Side-chain changes in an antibody Fv against a Deinococci transcriptional repressor

The target, a transcriptional repressor from Deinococci: MEVRKDSLRNLLKRYGLRYSAPRASILQLFREAPRHVSAESLYLELKRRGGHLSLSTVYLNLSVLSDAGLLRKFKGVSGETIYDSNLQPHDHLLCERSGEVVDLPEIEINGVPLGRYLKERIEKETGWQVREPRLEFRGLAPEKRS

The starting Fv: VH: QVQLQESGPGLVKPSETLSLTCTVSGFSGKGDIIHWVRQAPGKGLEWLGVIGYDGLEMYNTPFTSRLTISVDTSKNQFSLKLSSVTAADTAVYYCARAYTRYLKHWGQGTLVTVSS VL: EIVLTQSPDFQSVTPKEKVTITCRASQSVRTYLHWYQQKPDQSPKLLIKHASSLASGIPSRFSGSGSGTDFTLTINSLEAEDAATYYCQQAKIFPATFGQGTKLEIK

Predicted starting complex, target first:
Amino acid sequence: MEVRKDSLRNLLKRYGLRYSAPRASILQLFREAPRHVSAESLYLELKRRGGHLSLSTVYLNLSVLSDAGLLRKFKGVSGETIYDSNLQPHDHLLCERSGEVVDLPEIEINGVPLGRYLKERIEKETGWQVREPRLEFRGLAPEKRS
Amino acid sequence: QVQLQESGPGLVKPSETLSLTCTVSGFSGKGDIIHWVRQAPGKGLEWLGVIGYDGLEMYNTPFTSRLTISVDTSKNQFSLKLSSVTAADTAVYYCARAYTRYLKHWGQGTLVTVSS
Amino acid sequence: EIVLTQSPDFQSVTPKEKVTITCRASQSVRTYLHWYQQKPDQSPKLLIKHASSLASGIPSRFSGSGSGTDFTLTINSLEAEDAATYYCQQAKIFPATFGQGTKLEIK
Repeated sequence: MEVRKDSLRNLLKRYGLRYSAPRASILQLFREAPRHVSAESLYLELKRRGGHLSLSTVYLNLSVLSDAGLLRKFKGVSGETIYDSNLQPHDHLLCERSGEVVDLPEIEINGVPLGRYLKERIEKETGWQVREPRLEFRGLAPEKRS
Repeated sequence: QVQLQESGPGLVKPSETLSLTCTVSGFSGKGDIIHWVRQAPGKGLEWLGVIGYDGLEMYNTPFTSRLTISVDTSKNQFSLKLSSVTAADTAVYYCARAYTRYLKHWGQGTLVTVSS
Repeated sequence: EIVLTQSPDFQSVTPKEKVTITCRASQSVRTYLHWYQQKPDQSPKLLIKHASSLASGIPSRFSGSGSGTDFTLTINSLEAEDAATYYCQQAKIFPATFGQGTKLEIK
């Protein structure tokens, strides 16, 4: 269940980055499952898997990967930086109670994806050229029931 | 608007390599995530692997040694190669485009028969 | 690997009746559980995404529910065109496994 080392090296090279074991470990974690994590949360997960990376090394590599365009980042409910490796245009739900972040499924209005609908409507109302929006909705996740 | 089309030979001899291409049209290929899924006749769906436009691929465990998935960004084409095939690899092969992690658009599928 | 077990494997149903199909995951997939419909000789089609969100163009008689390990697909009033095989898929953790399928036939 791992991305091949040669593929990781080629990807990093295309983005102007050297291969390193810390970067590979971070990219593998994001690839295996949807992850919306702070540097501290990612550090704790790596440590639970027997990793020896310091928090500062994790933070540095997340910053390098984000600046290169391999990760996206946004603010969590407490103002912390959250990283996401999914570069497709998509939106998030943020739970104010727990800090949980979930991918929003695509919502359409009259057959038009929500982001595009809003972009076009705002351009019509304001005359601005508007970039593809990245929407973050804050609220409360449903409480679990039996 | 997004369309995917699988193509390749319908007949492959045992021990040889099965090779398929998935052509994606209707949107920019940047950011695309393509999954490969197969279905043996009368059987269920089997997930083979995934690749992004970034060329970063993951394979289902039974296929790690035999399967190669790749992308040619200049042609918006995704490729699958499965080496050392046997009759057990006879299936309809699908490519599908994911939105986040669900398979939103599917190709029509192409039947590959492994037979002498 | 996360194993998905659907129930039933097969069901013969009368038009206009309510049909319920279940999918149980071997570990929590939160809401990363998706449903697909496959009619004979056709590609699978996305039906429900993220456990409960109806895909574009899918009739409202289809609905999904659940989170964690237990999920349900419901067809509230079955129509003849709903004769197909239905698959659940988890995509929380790769490999993005499928259930074994549930075949619905019209009586």

The site combines helical residues of the target (S7, L11, R14, R31, E32) with loops around P34, Q88 and H90 and an acidic stretch from D103 to E108. At the start, CDR-H2 lies against the helices, CDR-H3 reaches Q88, H90 and E106, and the light chain meets the P34 and P105 regions.

Numbering is sequential along each chain, not Kabat or IMGT. Antibody residues are marked heavy-chain or light-chain, and unmarked ones are the target's. All structures and outcomes here are computed, and none is measured. Each round is compared with the reference, the best design so far.

1. Light-chain F94Y outperforms the starting design in silico and is carried forward. Both rings at this CDR-L3 position rest against M1, and both designs have a backbone-to-backbone hydrogen bond with E32. Tyrosine adds a hydroxyl, but the unchanged contacts do not explain the gain.

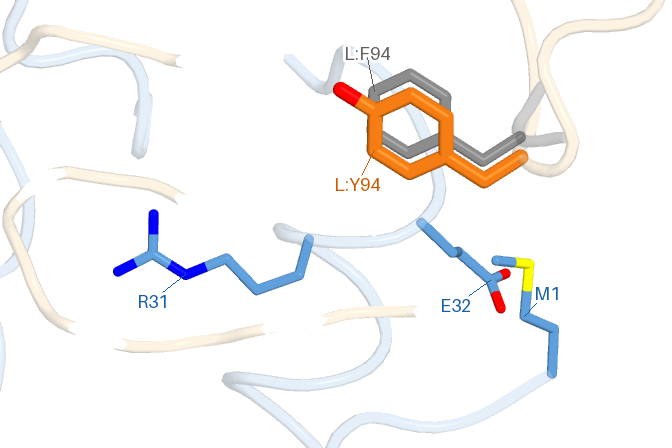
Light-chain F94Y, with the old side chain in gray, the new one in orange and target residues M1, R31 and E32 in blue. Here and below, any dashes link polar atoms that lie close in one sampled model; the description keeps to bonds found in a majority of the models.

2. Heavy-chain Y59P outperforms the reference by a wide margin and is kept. In the reference, this CDR-H2 tyrosine only grazes M1, whereas proline sits against R4. Nearby, heavy-chain E57 gains packing and a backbone-to-backbone hydrogen bond with R4, and its bond to S7 now involves backbone. Proline restricts the main chain, so it may help by shaping this segment.

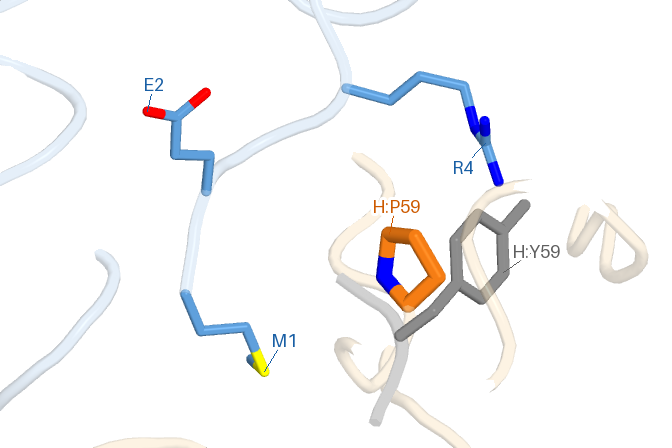
Heavy-chain Y59P beside target residues M1, E2 and R4.

3. Light-chain I93Q underperforms in silico and is dropped. The CDR-L3 isoleucine packs against A33, while glutamine only brushes E32 and A33. Heavy-chain M58 and heavy-chain R101 also lose their contacts with E32. A neutral amide seems to offer nothing in return for the lost nonpolar contact.

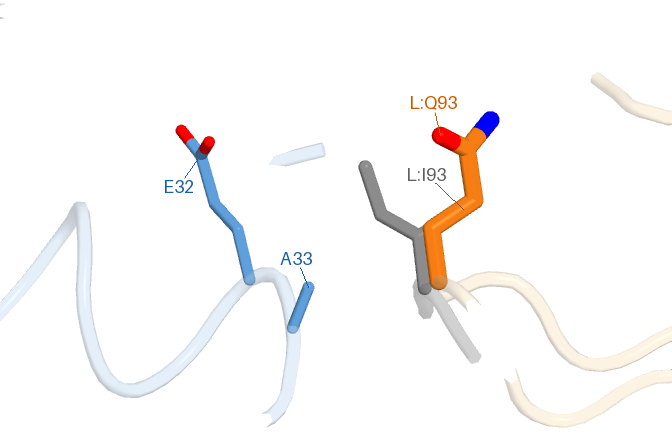
Light-chain I93Q with target residues E32 and A33.

4. With heavy-chain D54T, the design outperforms the reference and replaces it. The CDR-H2 aspartate contacts L11, makes a backbone hydrogen bond to R14 and forms a salt bridge with R31. Threonine instead settles against Y15, L70 and L87, while heavy-chain L56 gains F30 and leaves V3 and S7. A small, uncharged side chain with a methyl group plausibly suits this hydrophobic patch well enough to outweigh the lost salt bridge.

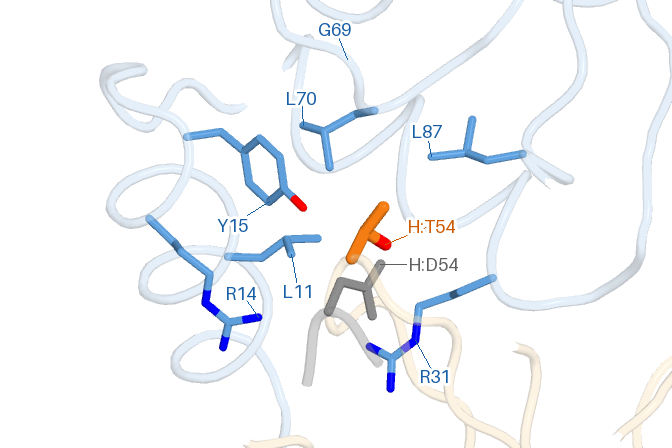
Heavy-chain D54T among target residues L11, R14, Y15, R31, L70 and L87.

5. Heavy-chain G55E underperforms, so glycine stays. Glycine lies at the edge of contact with L11 and R14, and glutamate forms a salt bridge with R14. Its neighbors lose ground, however: heavy-chain T54 leaves L87, heavy-chain L56 leaves F30 and heavy-chain E57 loses a hydrogen bond to S7. The new charge pair may come at the expense of the loop's fit.

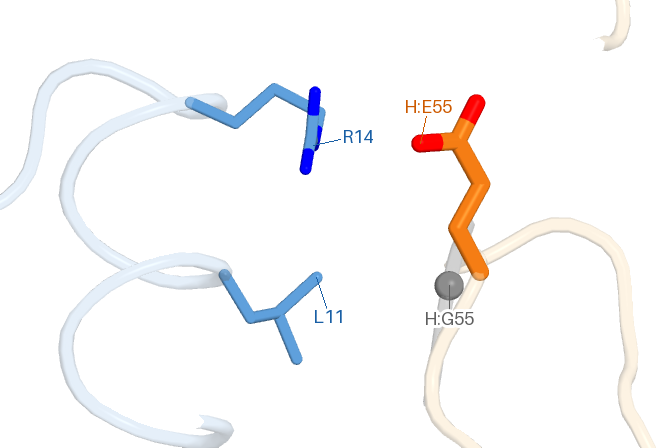
Heavy-chain G55E next to target residues L11 and R14.

6. Heavy-chain T54V and heavy-chain A98Y together underperform severely in silico, and neither is kept. In the reference, the threonine contacts Y15, L70 and L87, and the CDR-H3 alanine has a backbone hydrogen bond to Q88. The variant cannot be placed reliably on the target. Crowding by tyrosine and loss of the threonine hydroxyl are both possible causes, and this round cannot separate them.

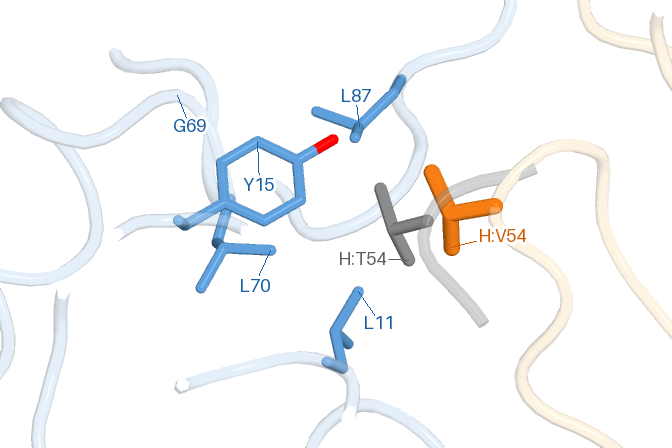
Heavy-chain T54V with target residues L11, Y15, L70 and L87.

7. Light-chain I93K performs about level with the reference, which stays as it is. Like glutamine, lysine trades the packing against A33 for glancing contact with E32 and A33, so that packing does not appear essential. A positive charge near E32 might compensate, although no salt bridge is seen.

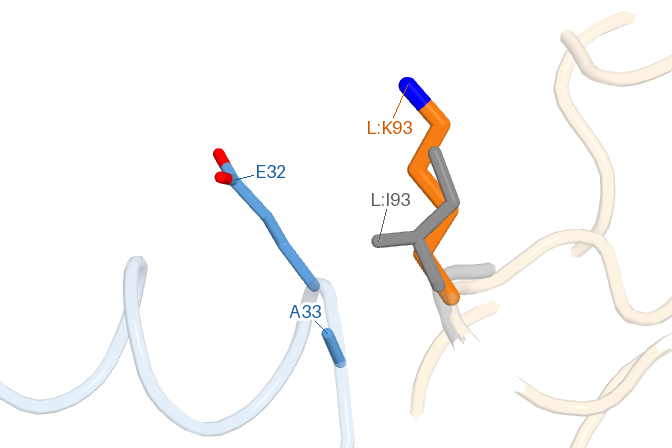
Light-chain I93K beside target residues E32 and A33.

8. Heavy-chain Y99I underperforms by a wide margin and is discarded. The CDR-H3 tyrosine lies against both H90 and E106, but isoleucine holds only E106. Light-chain H50 also loses its hydrogen bond to the D103 backbone, and light-chain S53 leaves P105. A shorter, branched side chain probably cannot fill the space that the flat ring spans.

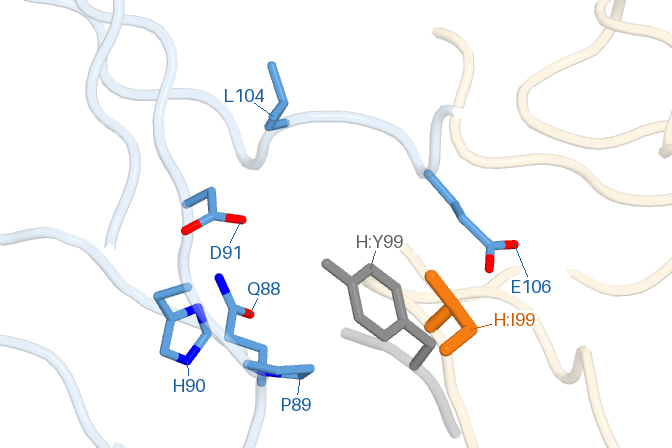
Heavy-chain Y99I among target residues Q88, P89, H90, L104 and E106.

9. Heavy-chain Y99R greatly underperforms in silico, leaving the reference unchanged. Where tyrosine bridges H90 and E106, arginine yields no dependable model of the complex. A positive charge looks attractive beside E106, but it apparently cannot stand in for the aromatic ring.

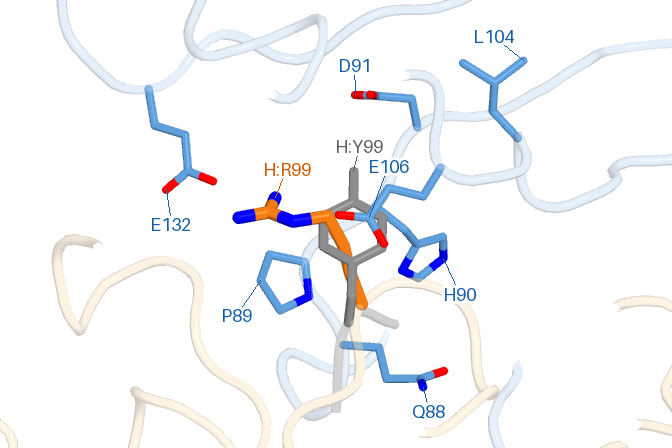
Heavy-chain Y99R with target residues H90, D91, E106 and E132.

10. With heavy-chain K30F, the design underperforms heavily and is set aside. The CDR-H1 lysine hardly reaches L87, while phenylalanine packs against E132 in a shifted binding orientation. Heavy-chain T54 gains a hydrogen bond to N86 but loses Y15, L70 and L87. The new contacts seem a poor exchange for that hydrophobic patch.

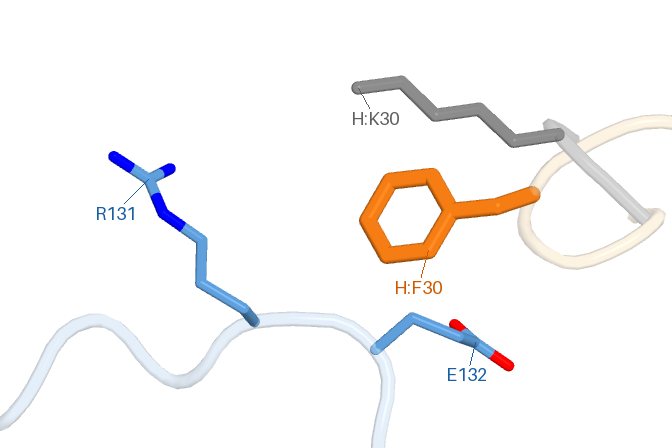
Heavy-chain K30F near target residues R131 and E132, with the old binder laid onto the new pose.

11. The pair heavy-chain L56Q and heavy-chain M58Y underperforms by a large margin and is not kept. Leucine packs against L11, F30 and R31, and methionine against R31. After the changes, glutamine contacts L11, R31, L70 and L87, while tyrosine hydrogen-bonds to Q28 and rests on R31 and E32. The Fv moves, and heavy-chain T54 loses Y15 and L70. A polar amide among leucines may be unfavorable, but neither change is tested alone.

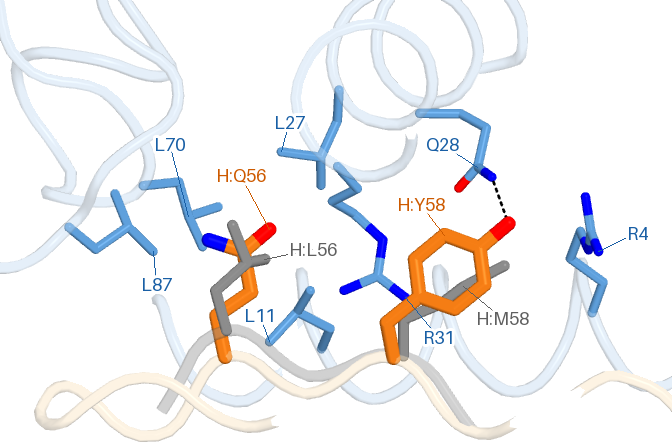
Heavy-chain L56Q and heavy-chain M58Y with target residues L11, Q28, R31, L70 and L87, with the old binder overlaid on the new pose.

12. Heavy-chain Y99K underperforms severely, so tyrosine stays. The ring's contacts with H90 and E106 give way to a complex too uncertain to interpret. As with arginine, a flexible cation appears to be a poor substitute here.

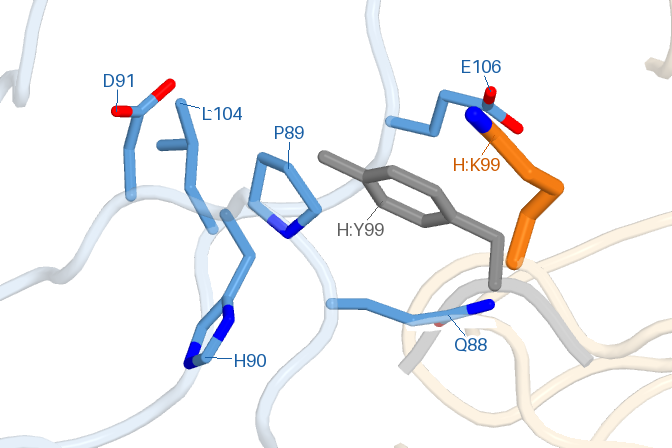
Heavy-chain Y99K among target residues Q88, H90, D91 and E106.

13. Heavy-chain R97H greatly underperforms in silico and is dropped. Arginine only skims Q88, and histidine makes no consistent target contact, so direct contacts hardly explain the loss. Elsewhere, heavy-chain T54 leaves L87, heavy-chain L56 leaves F30 and heavy-chain T100 leaves D103, although heavy-chain K104 gains a salt bridge with E108. From its place at the base of CDR-H3, the arginine may support the loop's shape.

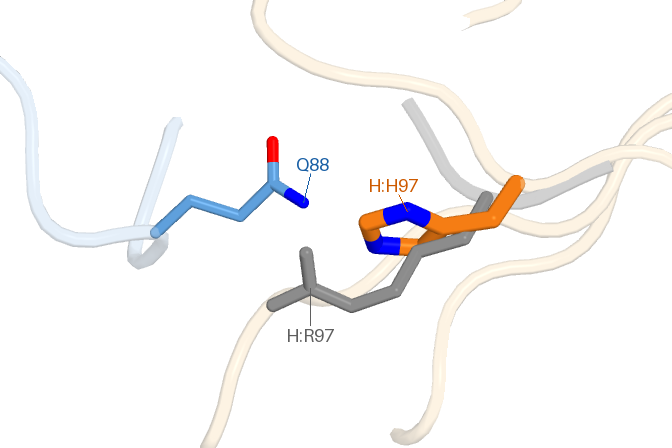
Heavy-chain R97H beside target residue Q88.

14. Combining heavy-chain P59Y with heavy-chain Y99T underperforms by a wide margin, and the reference stands. The proline has only marginal contact with R4 and R31, and the restored tyrosine with R4. In CDR-H3, threonine merely brushes P89 and E106 where the ring packs against H90 and E106. The Fv also shifts. Both changes are suspect given earlier rounds, but their shares are unknown.

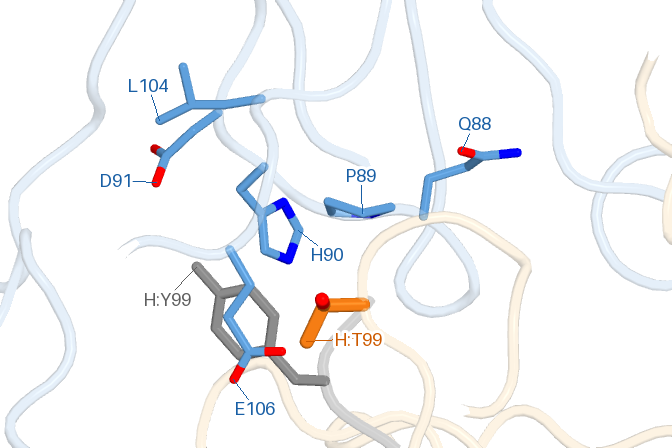
Heavy-chain Y99T with target residues Q88, P89, H90 and E106.

15. Heavy-chain G52Y and light-chain A91G together outperform the reference in silico, and both are carried forward. The CDR-H2 glycine has no stable target contact, whereas tyrosine reaches S85 and N86. The light-chain position only grazes P34 before and after. Heavy-chain I33 stops packing against Q88, and heavy-chain T54 against Y15. The ring may fill unused space, but the gain can only be assigned to the pair.

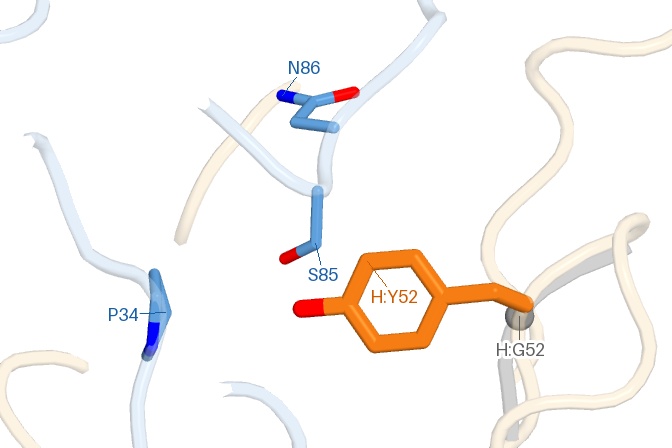
Heavy-chain G52Y with target residues P34, S85 and N86.

16. Heavy-chain T54D underperforms heavily, and threonine is retained. Threonine has a backbone hydrogen bond to Y15 and packs against L70 and L87. Aspartate returns to L11, R14 and the R31 salt bridge, while heavy-chain Y52 loses S85 and N86. This agrees with round 4 and suggests that the charge draws CDR-H2 away from the hydrophobic patch.

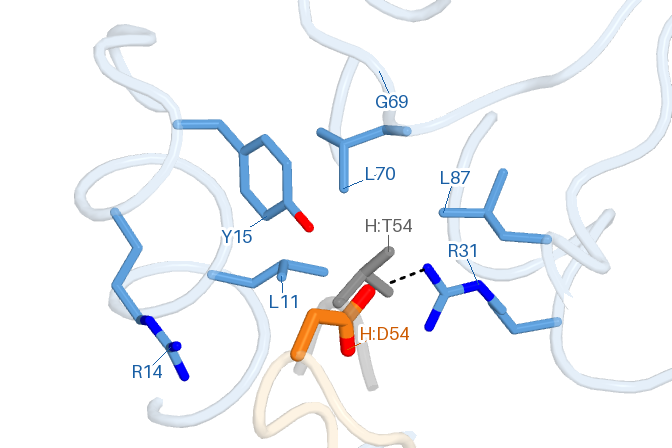
Heavy-chain T54D among target residues L11, R14, Y15, R31, L70 and L87.

The best design carries heavy-chain G52Y, heavy-chain D54T, heavy-chain Y59P, light-chain A91G and light-chain F94Y. It far outperforms the start in silico, and its interface is predicted with confidence.

Its sequence: VH: QVQLQESGPGLVKPSETLSLTCTVSGFSGKGDIIHWVRQAPGKGLEWLGVIYYTGLEMPNTPFTSRLTISVDTSKNQFSLKLSSVTAADTAVYYCARAYTRYLKHWGQGTLVTVSS VL: EIVLTQSPDFQSVTPKEKVTITCRASQSVRTYLHWYQQKPDQSPKLLIKHASSLASGIPSRFSGSGSGTDFTLTINSLEAEDAATYYCQQGKIYPATFGQGTKLEIK

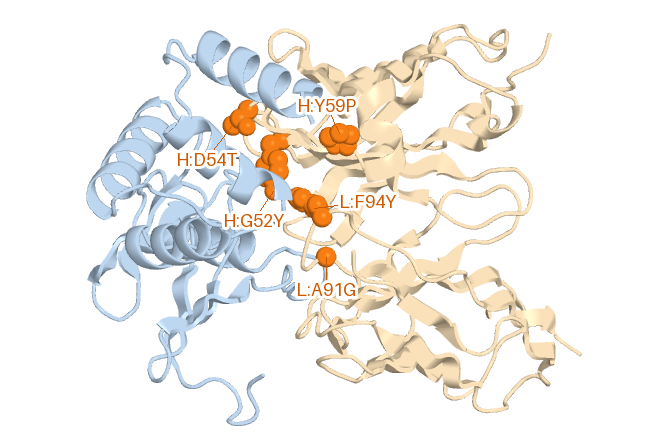
The whole final complex, with the target in pale blue, the binder in pale orange and side chains that differ from the start as orange spheres.

So what does this target want? In CDR-H2, the predictions favor a small, uncharged heavy-chain T54 against L70 and L87, and proline over tyrosine at heavy-chain position 59. The favored design also keeps heavy-chain G55 and a hydrophobic heavy-chain L56 against L11, F30 and R31. Heavy-chain Y52 on S85 and N86 is supported only together with light-chain G91.

In CDR-H3, the predictions favor the aromatic heavy-chain Y99 between H90 and E106, along with heavy-chain R97 despite its slight contact. In CDR-L3, they favor light-chain Y94, with isoleucine or lysine just before it. The modelled interface also pairs light-chain R30 with E100, heavy-chain R101 with D103 and heavy-chain K104 with E106, though no round tests these salt bridges directly.

The predictions argue against acidic residues at heavy-chain positions 54 and 55, aliphatic or cationic replacements for heavy-chain Y99, and phenylalanine at heavy-chain position 30. Be wary of any new contact, even a salt bridge, that costs CDR-H2 its hydrophobic packing.